Designing a minibinder against a ribosomal subunit interface protein

The target is a ribosomal subunit interface protein from Burkholderiaceae: MRRTISDWTFRIMVEIQFENLPQSDAIEAAVNRFVMRLEATLCETTRCRVSVAADASRPVSGGPFFVHIEVDTPEKDLVSDEVSDIDVCVALLNAFHDMQTRARAHMRNERVALSACDRTLAGYRPRA

Our starting binder is a helical protein of 89 residues: NPPPEDRRYRRLRAAAERKLRRFFRLAEDTDEEDWRIAIAALVQQIFEEFKEDGESKEDAKEFIRRNVKKLPGGFDAVRDLFYKILKEQ

A model of the two together, with the target as the first chain:
Amino acid sequence: MRRTISDWTFRIMVEIQFENLPQSDAIEAAVNRFVMRLEATLCETTRCRVSVAADASRPVSGGPFFVHIEVDTPEKDLVSDEVSDIDVCVALLNAFHDMQTRARAHMRNERVALSACDRTLAGYRPRA
Amino acid sequence: NPPPEDRRYRRLRAAAERKLRRFFRLAEDTDEEDWRIAIAALVQQIFEEFKEDGESKEDAKEFIRRNVKKLPGGFDAVRDLFYKILKEQ
């Protein structure tokens, strides 16, 4: 179990938890890069928690692996579905793809909410 | 007399081949940068596994190149990303 501290000090705190498998520099680097892309989508993210777990019954040569992601935003916490795959890199990719989809949907919903508020300001409404 | 070492070598390469083959079955709507991140992680994992078995990084590169070359077509852009990432190593 290990957490990366060097990359998060400038933008976002990234916590990585390894369960039933050894720490991996390759996984840590990938997570940090994926989180940087999430930060670009979400604007104001303070913390991202990533859990990478192997099957407790001892995976045979690589799986299944389980990846779960939680991201803190000012409006609410975003939580991925648990993603599994026999290959940990595929599980990571699919989990971050799911989280990126959720992040984009979250930002669209925030824009819709802001537009609803703007309609009360547009009592005088020219047609566009 | 070399069966145990040959068996471990074969197992290592079979496991790596399964990882590479599995990777090419990912969804096509994945962003190219996400592909690049995942491919770099996979390559580094294979490097680490080969290193633990006493194999050189150059042997791991050659192994990846051979397997990426022979995987089915339809993902030429992904194959090119593998070659690019291997060249950077």

The site spans two target helices and nearby residues. One helix presents A26, I27, A30 and F34 beside the basic R33 and R37. The other presents C89, V90 and L93, just after the acidic D85 and D87. The binder meets this surface with its first two helices and the loop between them.

All the structures and binding effects we discuss are computed rather than measured. We compare each variant with the parent sequence, meaning the best design so far. From here on, residues belong to the binder unless marked as the target's.

1. K19, in helix 1, rests against target D87, while K84, in helix 4, has no lasting contact with the target. Is K19N+K84R an upgrade or a downgrade for binding? Neither; the prediction is a sideways move, and we keep the parent sequence. N19 still lies against target D87, which suggests that this contact does not require lysine.

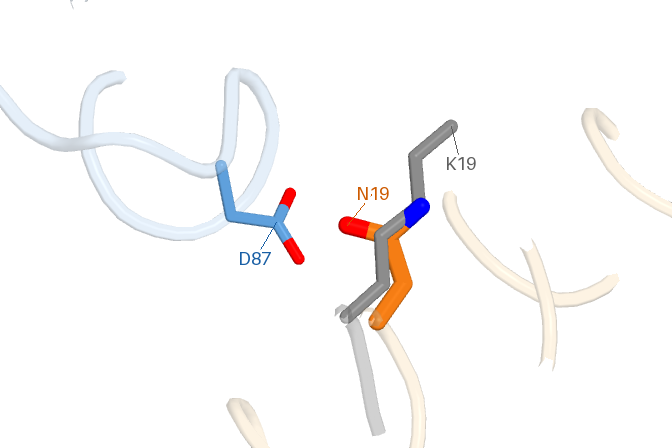
K19N beside target D87, with the old side chain gray, the new one orange and the target blue. Here and below, any dashes link polar atoms that lie close in one sampled model; the text counts only contacts that most of the models share.

2. In helix 2, A41 grazes target A26, A30 and C89, and E48 sits near the like charge of target D25. Does A41I+E48I weaken or strengthen binding? It weakens predicted binding greatly. The variant cannot be placed reliably on the target, so we have no new contacts to inspect. A branched isoleucine may crowd the space at 41, though E48I could also contribute.

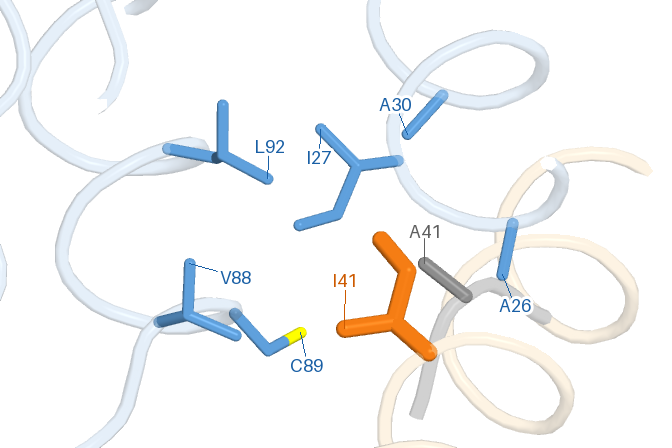
A41I among target A26, I27, A30 and C89.

3. F23, in helix 1, leans on target V90, and A38, in helix 2, on target L93. Does F23Y+A38N weaken binding? Yes, it is predicted to, severely, and no dependable bound structure emerges. Both mutations bring polar groups to a hydrophobic patch, where they might shed water without adequate compensation.

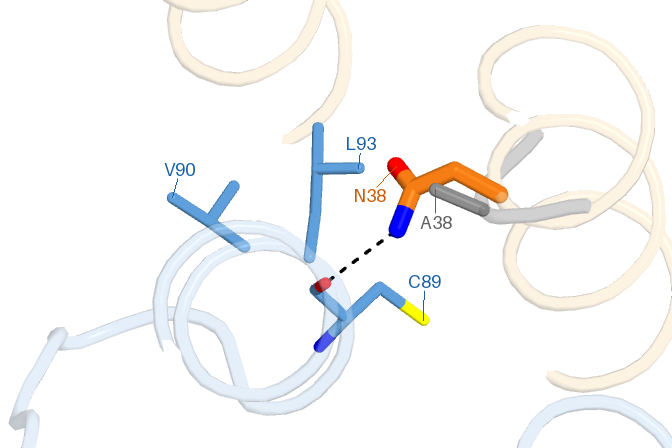
A38N near target C89, V90 and L93.

4. Recall that K19 meets target D87, F23 meets target V90, and A41 just reaches target A26, A30 and C89. Is K19N+F23I+A41F an upgrade or a downgrade? A large predicted downgrade, with the binder's position uncertain. K19N is tolerated in the first variant, so suspicion falls on the bulky ring at 41, the reshaped side chain at 23, or both.

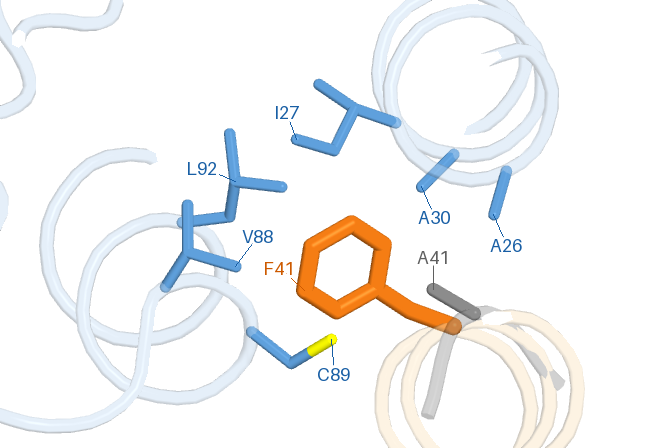
A41F, overlaid on the parent's pose, among target A26, I27, A30 and C89.

5. R22, in helix 1, forms a salt bridge with target D85 and lies along target I86 and V90. D31, in the loop, pairs with target R37. Does R22Q+D31K weaken or strengthen binding? Modelled binding weakens sharply, and the complex is too uncertain to interpret. Neither replacement can make the original salt bridge, and K31 would plausibly repel target R37.

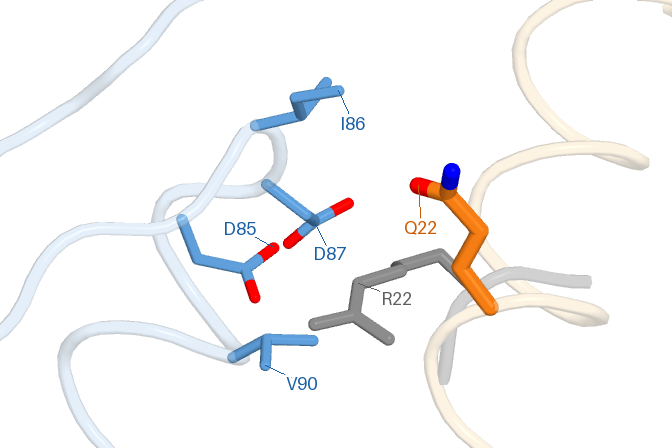
R22Q beside target D85, I86, D87 and V90.

6. D31 pairs with target R37; in helix 2, A40 brushes target R33 and L42 sits against target C89. Does D31L+A40H+L42F weaken binding? Yes, in the prediction it does. L31 and F42 only skim those partners, and H40 finds no stable contact. E33 gains a salt bridge to target R37 and E48 a hydrogen bond to the backbone of target A26, apparently too little to repay the lost charge pair and packing.

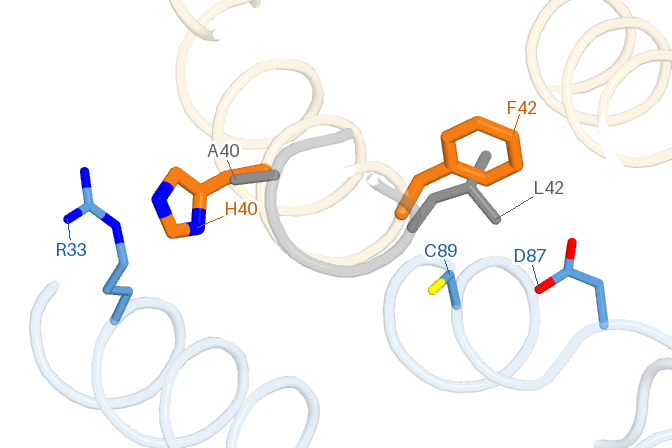
L42F and A40H with target R33, D87 and C89.

7. I37, in helix 2, nestles among target A30, R33 and F34, while L42 covers target C89. Is I37V+L42F an upgrade or a downgrade? A steep computed downgrade, with no trustworthy arrangement of the two proteins. Both replacements are hydrophobic, so shape probably matters: valine may leave a gap, and phenylalanine may fit poorly, as in the previous variant.

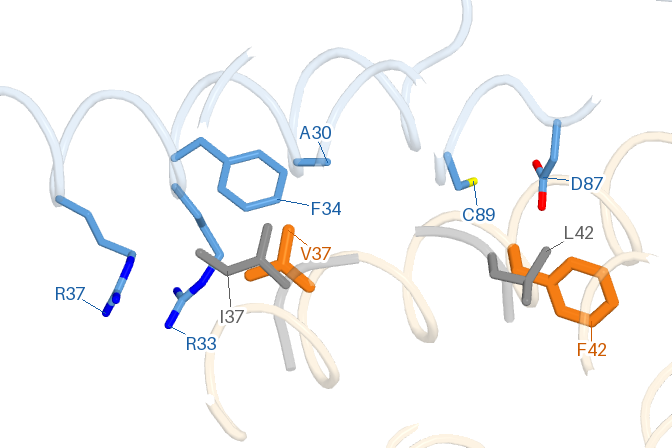
I37V and L42F with target A30, R33, F34 and C89.

8. L26, in helix 1, touches target V90 and L93. D34, in helix 2, lies on target F34 and pairs with target R37, one turn from I37 and its contacts with target A30, R33 and F34. Does L26V+D34L+I37K weaken or strengthen binding? It is expected to weaken it drastically, and the bound geometry is unresolved. Removing a salt bridge while placing lysine near the target's arginines is a likely cause.

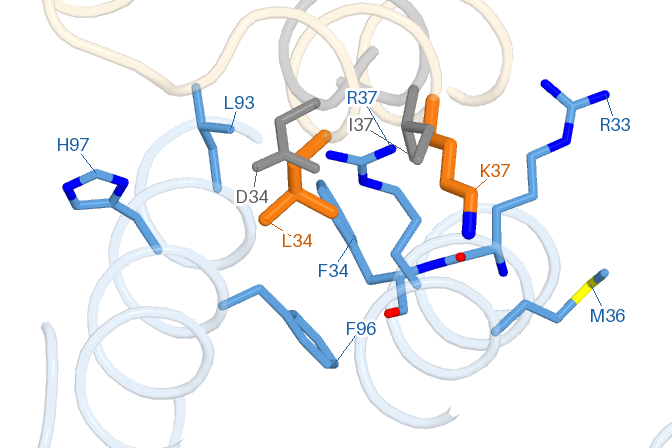
I37K and D34L, overlaid on the parent's pose, near target R33, F34, R37 and L93.

9. L26 spans target V90 and L93, and Q44, in helix 2, rests on target A26. Does L26A+Q44N weaken binding? No, it strengthens predicted binding, and this becomes the parent sequence. The binder's new A26 retains only target V90, N44 still meets target A26, and E48 gains a hydrogen bond to that target residue's backbone. Shorter side chains may let the helices settle better, but we cannot credit either mutation alone.

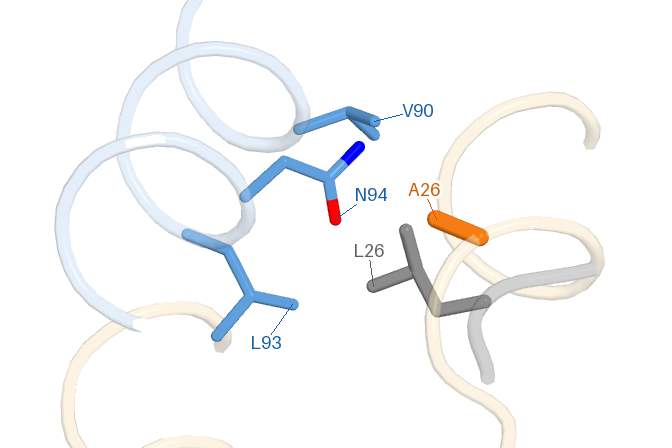
L26A facing target V90, L93 and N94.

10. In this parent, F23 contacts target C89 and V90, and A41 grazes target A26, A30 and C89. E33, in helix 2, pairs with target R33 and lies against target R37. Is F23Y+E33K+A41L an upgrade or a downgrade? A large predicted downgrade. Y23 adds target L93 and a hydrogen bond to the backbone of target V90, and L41 presses on target A26, I27, A30 and C89. However, K33 brings positive charge near target R37, E48 loses its backbone hydrogen bond, and binder A26 leaves target V90. Repulsion or crowding may outweigh the added contacts.

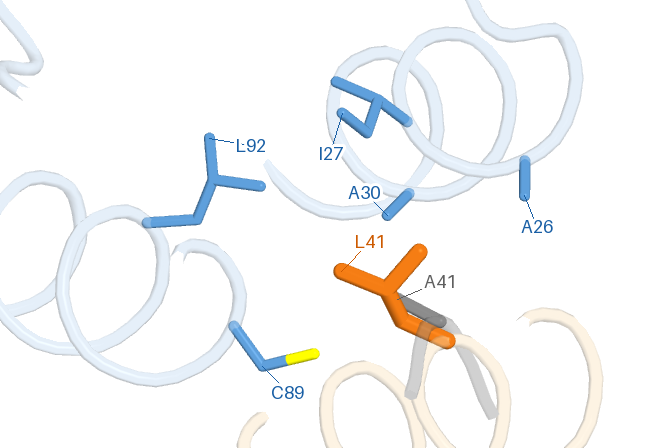
A41L among target A26, I27, A30 and C89.

11. Neither Y9, in helix 1, nor N67, in helix 3, consistently touches the target. Does Y9F+N67Q weaken or strengthen binding? It weakens computed binding. The replacements make no consistent contact either, so the interface does not explain this result.

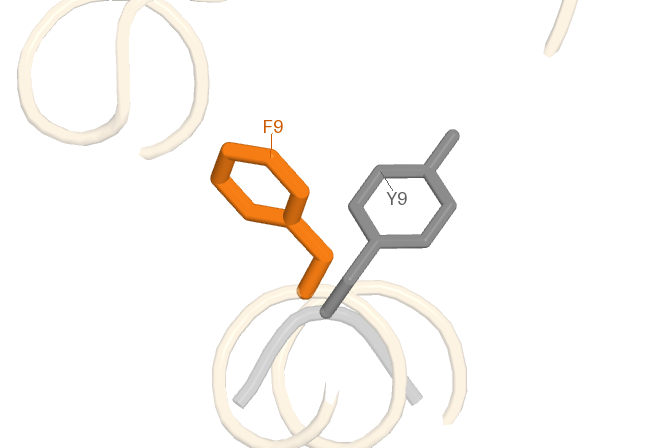
Y9F, with no target residue near enough to draw.

12. A15, in helix 1, has no regular target partner, whereas A38 sits on target L93. Does A15I+A38L weaken binding? Yes, it is predicted to. I15 remains unengaged, and L38 reaches target F34, C89 and L93, but L42 loses its contact with target C89. The larger residue at 38 may gain its packing at a neighbor's expense.

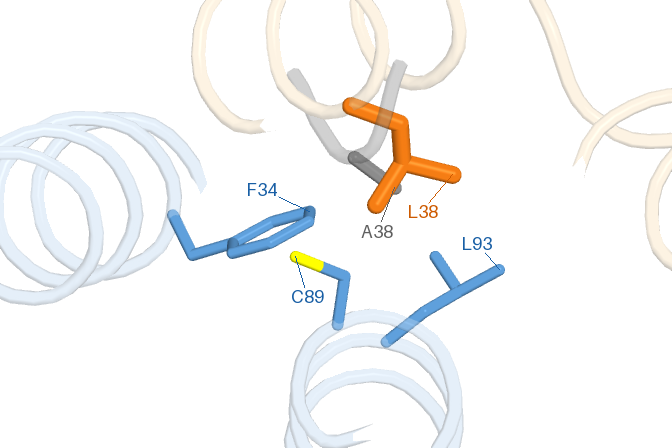
A38L with target F34, C89 and L93.

13. R18, in helix 1, brushes target S61; E33 pairs with target R33 and touches target R37; and Q45, in helix 2, lies on target I27. Is R18L+E33P+Q45V an upgrade or a downgrade? Neither; predicted binding is about level, and the parent sequence stays. L18 disengages, P33 keeps only target R37, and V45 makes light contacts around target I27. New packing of E48 against target S24 and A26 may offset the losses.

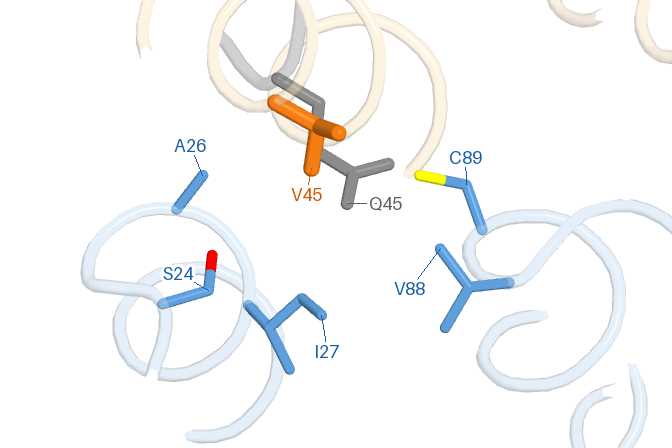
Q45V near target S24, A26, I27 and C89.

14. K19 forms a salt bridge with target D87, R22 pairs with target D85 while touching target I86, D87 and V90, and Q45 meets target I27. Does K19R+R22F+Q45H weaken or strengthen binding? It strengthens modelled binding, and we carry all three mutations forward. R19 and H45 preserve the old contacts, while F22 has no lasting partner. R25 now pairs with target D85 and touches target I86, and binder A26 shifts from target V90 to target L93. R25 may be covering for R22, but the source of the gain is not isolated.

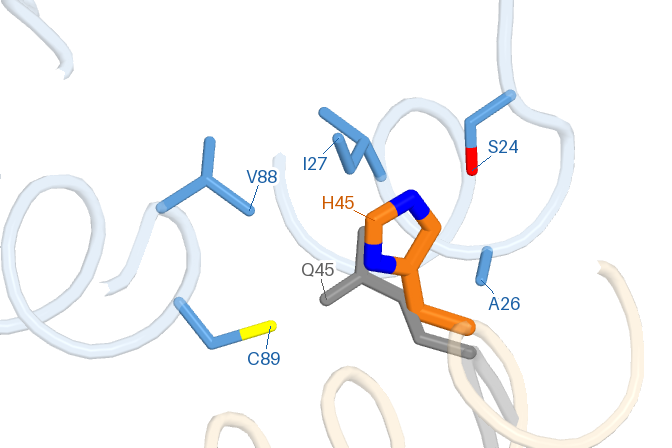
Q45H near target S24, A26, I27 and C89.

15. R11 and F22, both in helix 1, have no stable target contact in this parent. Does R11Q+F22H weaken binding? No, it is predicted to strengthen it, giving us a new parent sequence. H22 hydrogen-bonds to target D85 and lies against target D85 and I86, while R25 gives up those partners and binder A26 leaves target L93. Since Q11 stays unengaged, histidine's polar ring is the likelier cause, though the mutations are not tested apart.

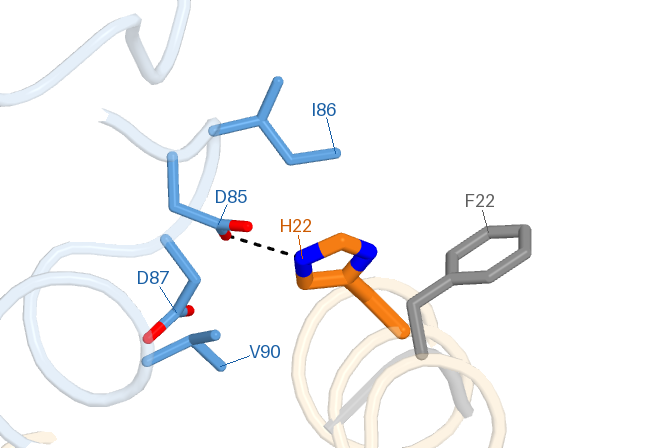
F22H beside target D85, I86, D87 and V90.

16. R8, in helix 1, has no regular target contact, R36, in helix 2, grazes target R33, and A38 rests on target L93. Is R8A+R36D+A38L an upgrade or a downgrade? A predicted downgrade, so the parent sequence stands. D36 pairs with target R33, L38 contacts target C89 and L93, and T30 reaches target L93. Yet D31 loses its salt bridge to target R37, and L42 again loses target C89. That repeated loss suggests that leucine is too large at 38.

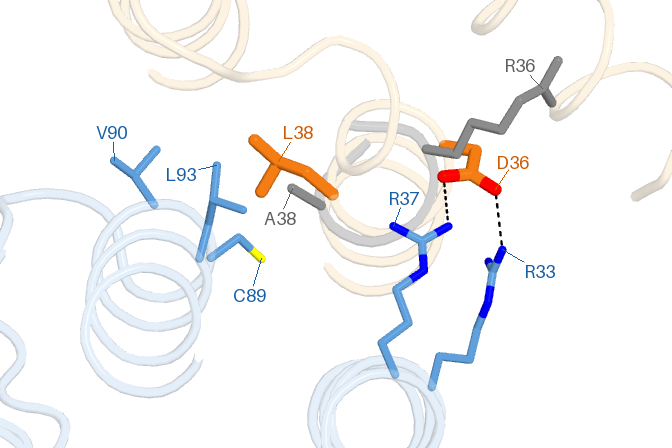
A38L and R36D with target R33, R37, C89 and L93.

The best design overall is variant 15, which carries R11Q+K19R+R22H+L26A+Q44N+Q45H relative to the start. It has a confidently modelled interface and is predicted to bind far better than the starting binder.

Its sequence is: NPPPEDRRYRQLRAAAERRLRHFFRAAEDTDEEDWRIAIAALVNHIFEEFKEDGESKEDAKEFIRRNVKKLPGGFDAVRDLFYKILKEQ

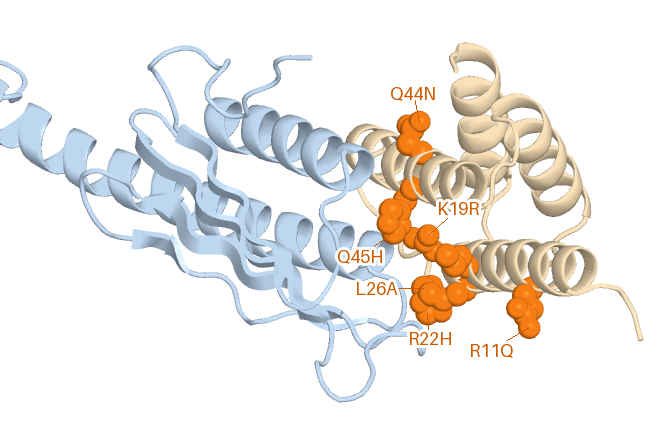
The whole final complex, with the target pale blue, the binder pale orange and side chains that differ from the start as orange spheres.

So what does this target want from a binder? The predictions favor a closely fitted hydrophobic center on helix 2: I37 against target A30 and F34, A38 against target L93, and L42 against target C89. They favor alanine at 38 and 41. Every variant that enlarges either, or replaces F23, I37 or L42, fares worse, although always alongside other mutations.

Around that center, the predictions favor complementary polar groups. Acidic D31 and D34 face target R37, and E33 faces target R33, though that last pairing appears dispensable. Basic R19 meets target D87, and H22 offers a hydrogen bond to target D85. N44 and H45 lie on target A26 and I27, while E48 hydrogen-bonds to target S24 and the backbone of target D25 and A26. Alanine suffices at binder position 26. The changes to avoid, on these predictions, are new positive charges near the target's arginines and extra bulk in the center, even when that bulk adds contacts.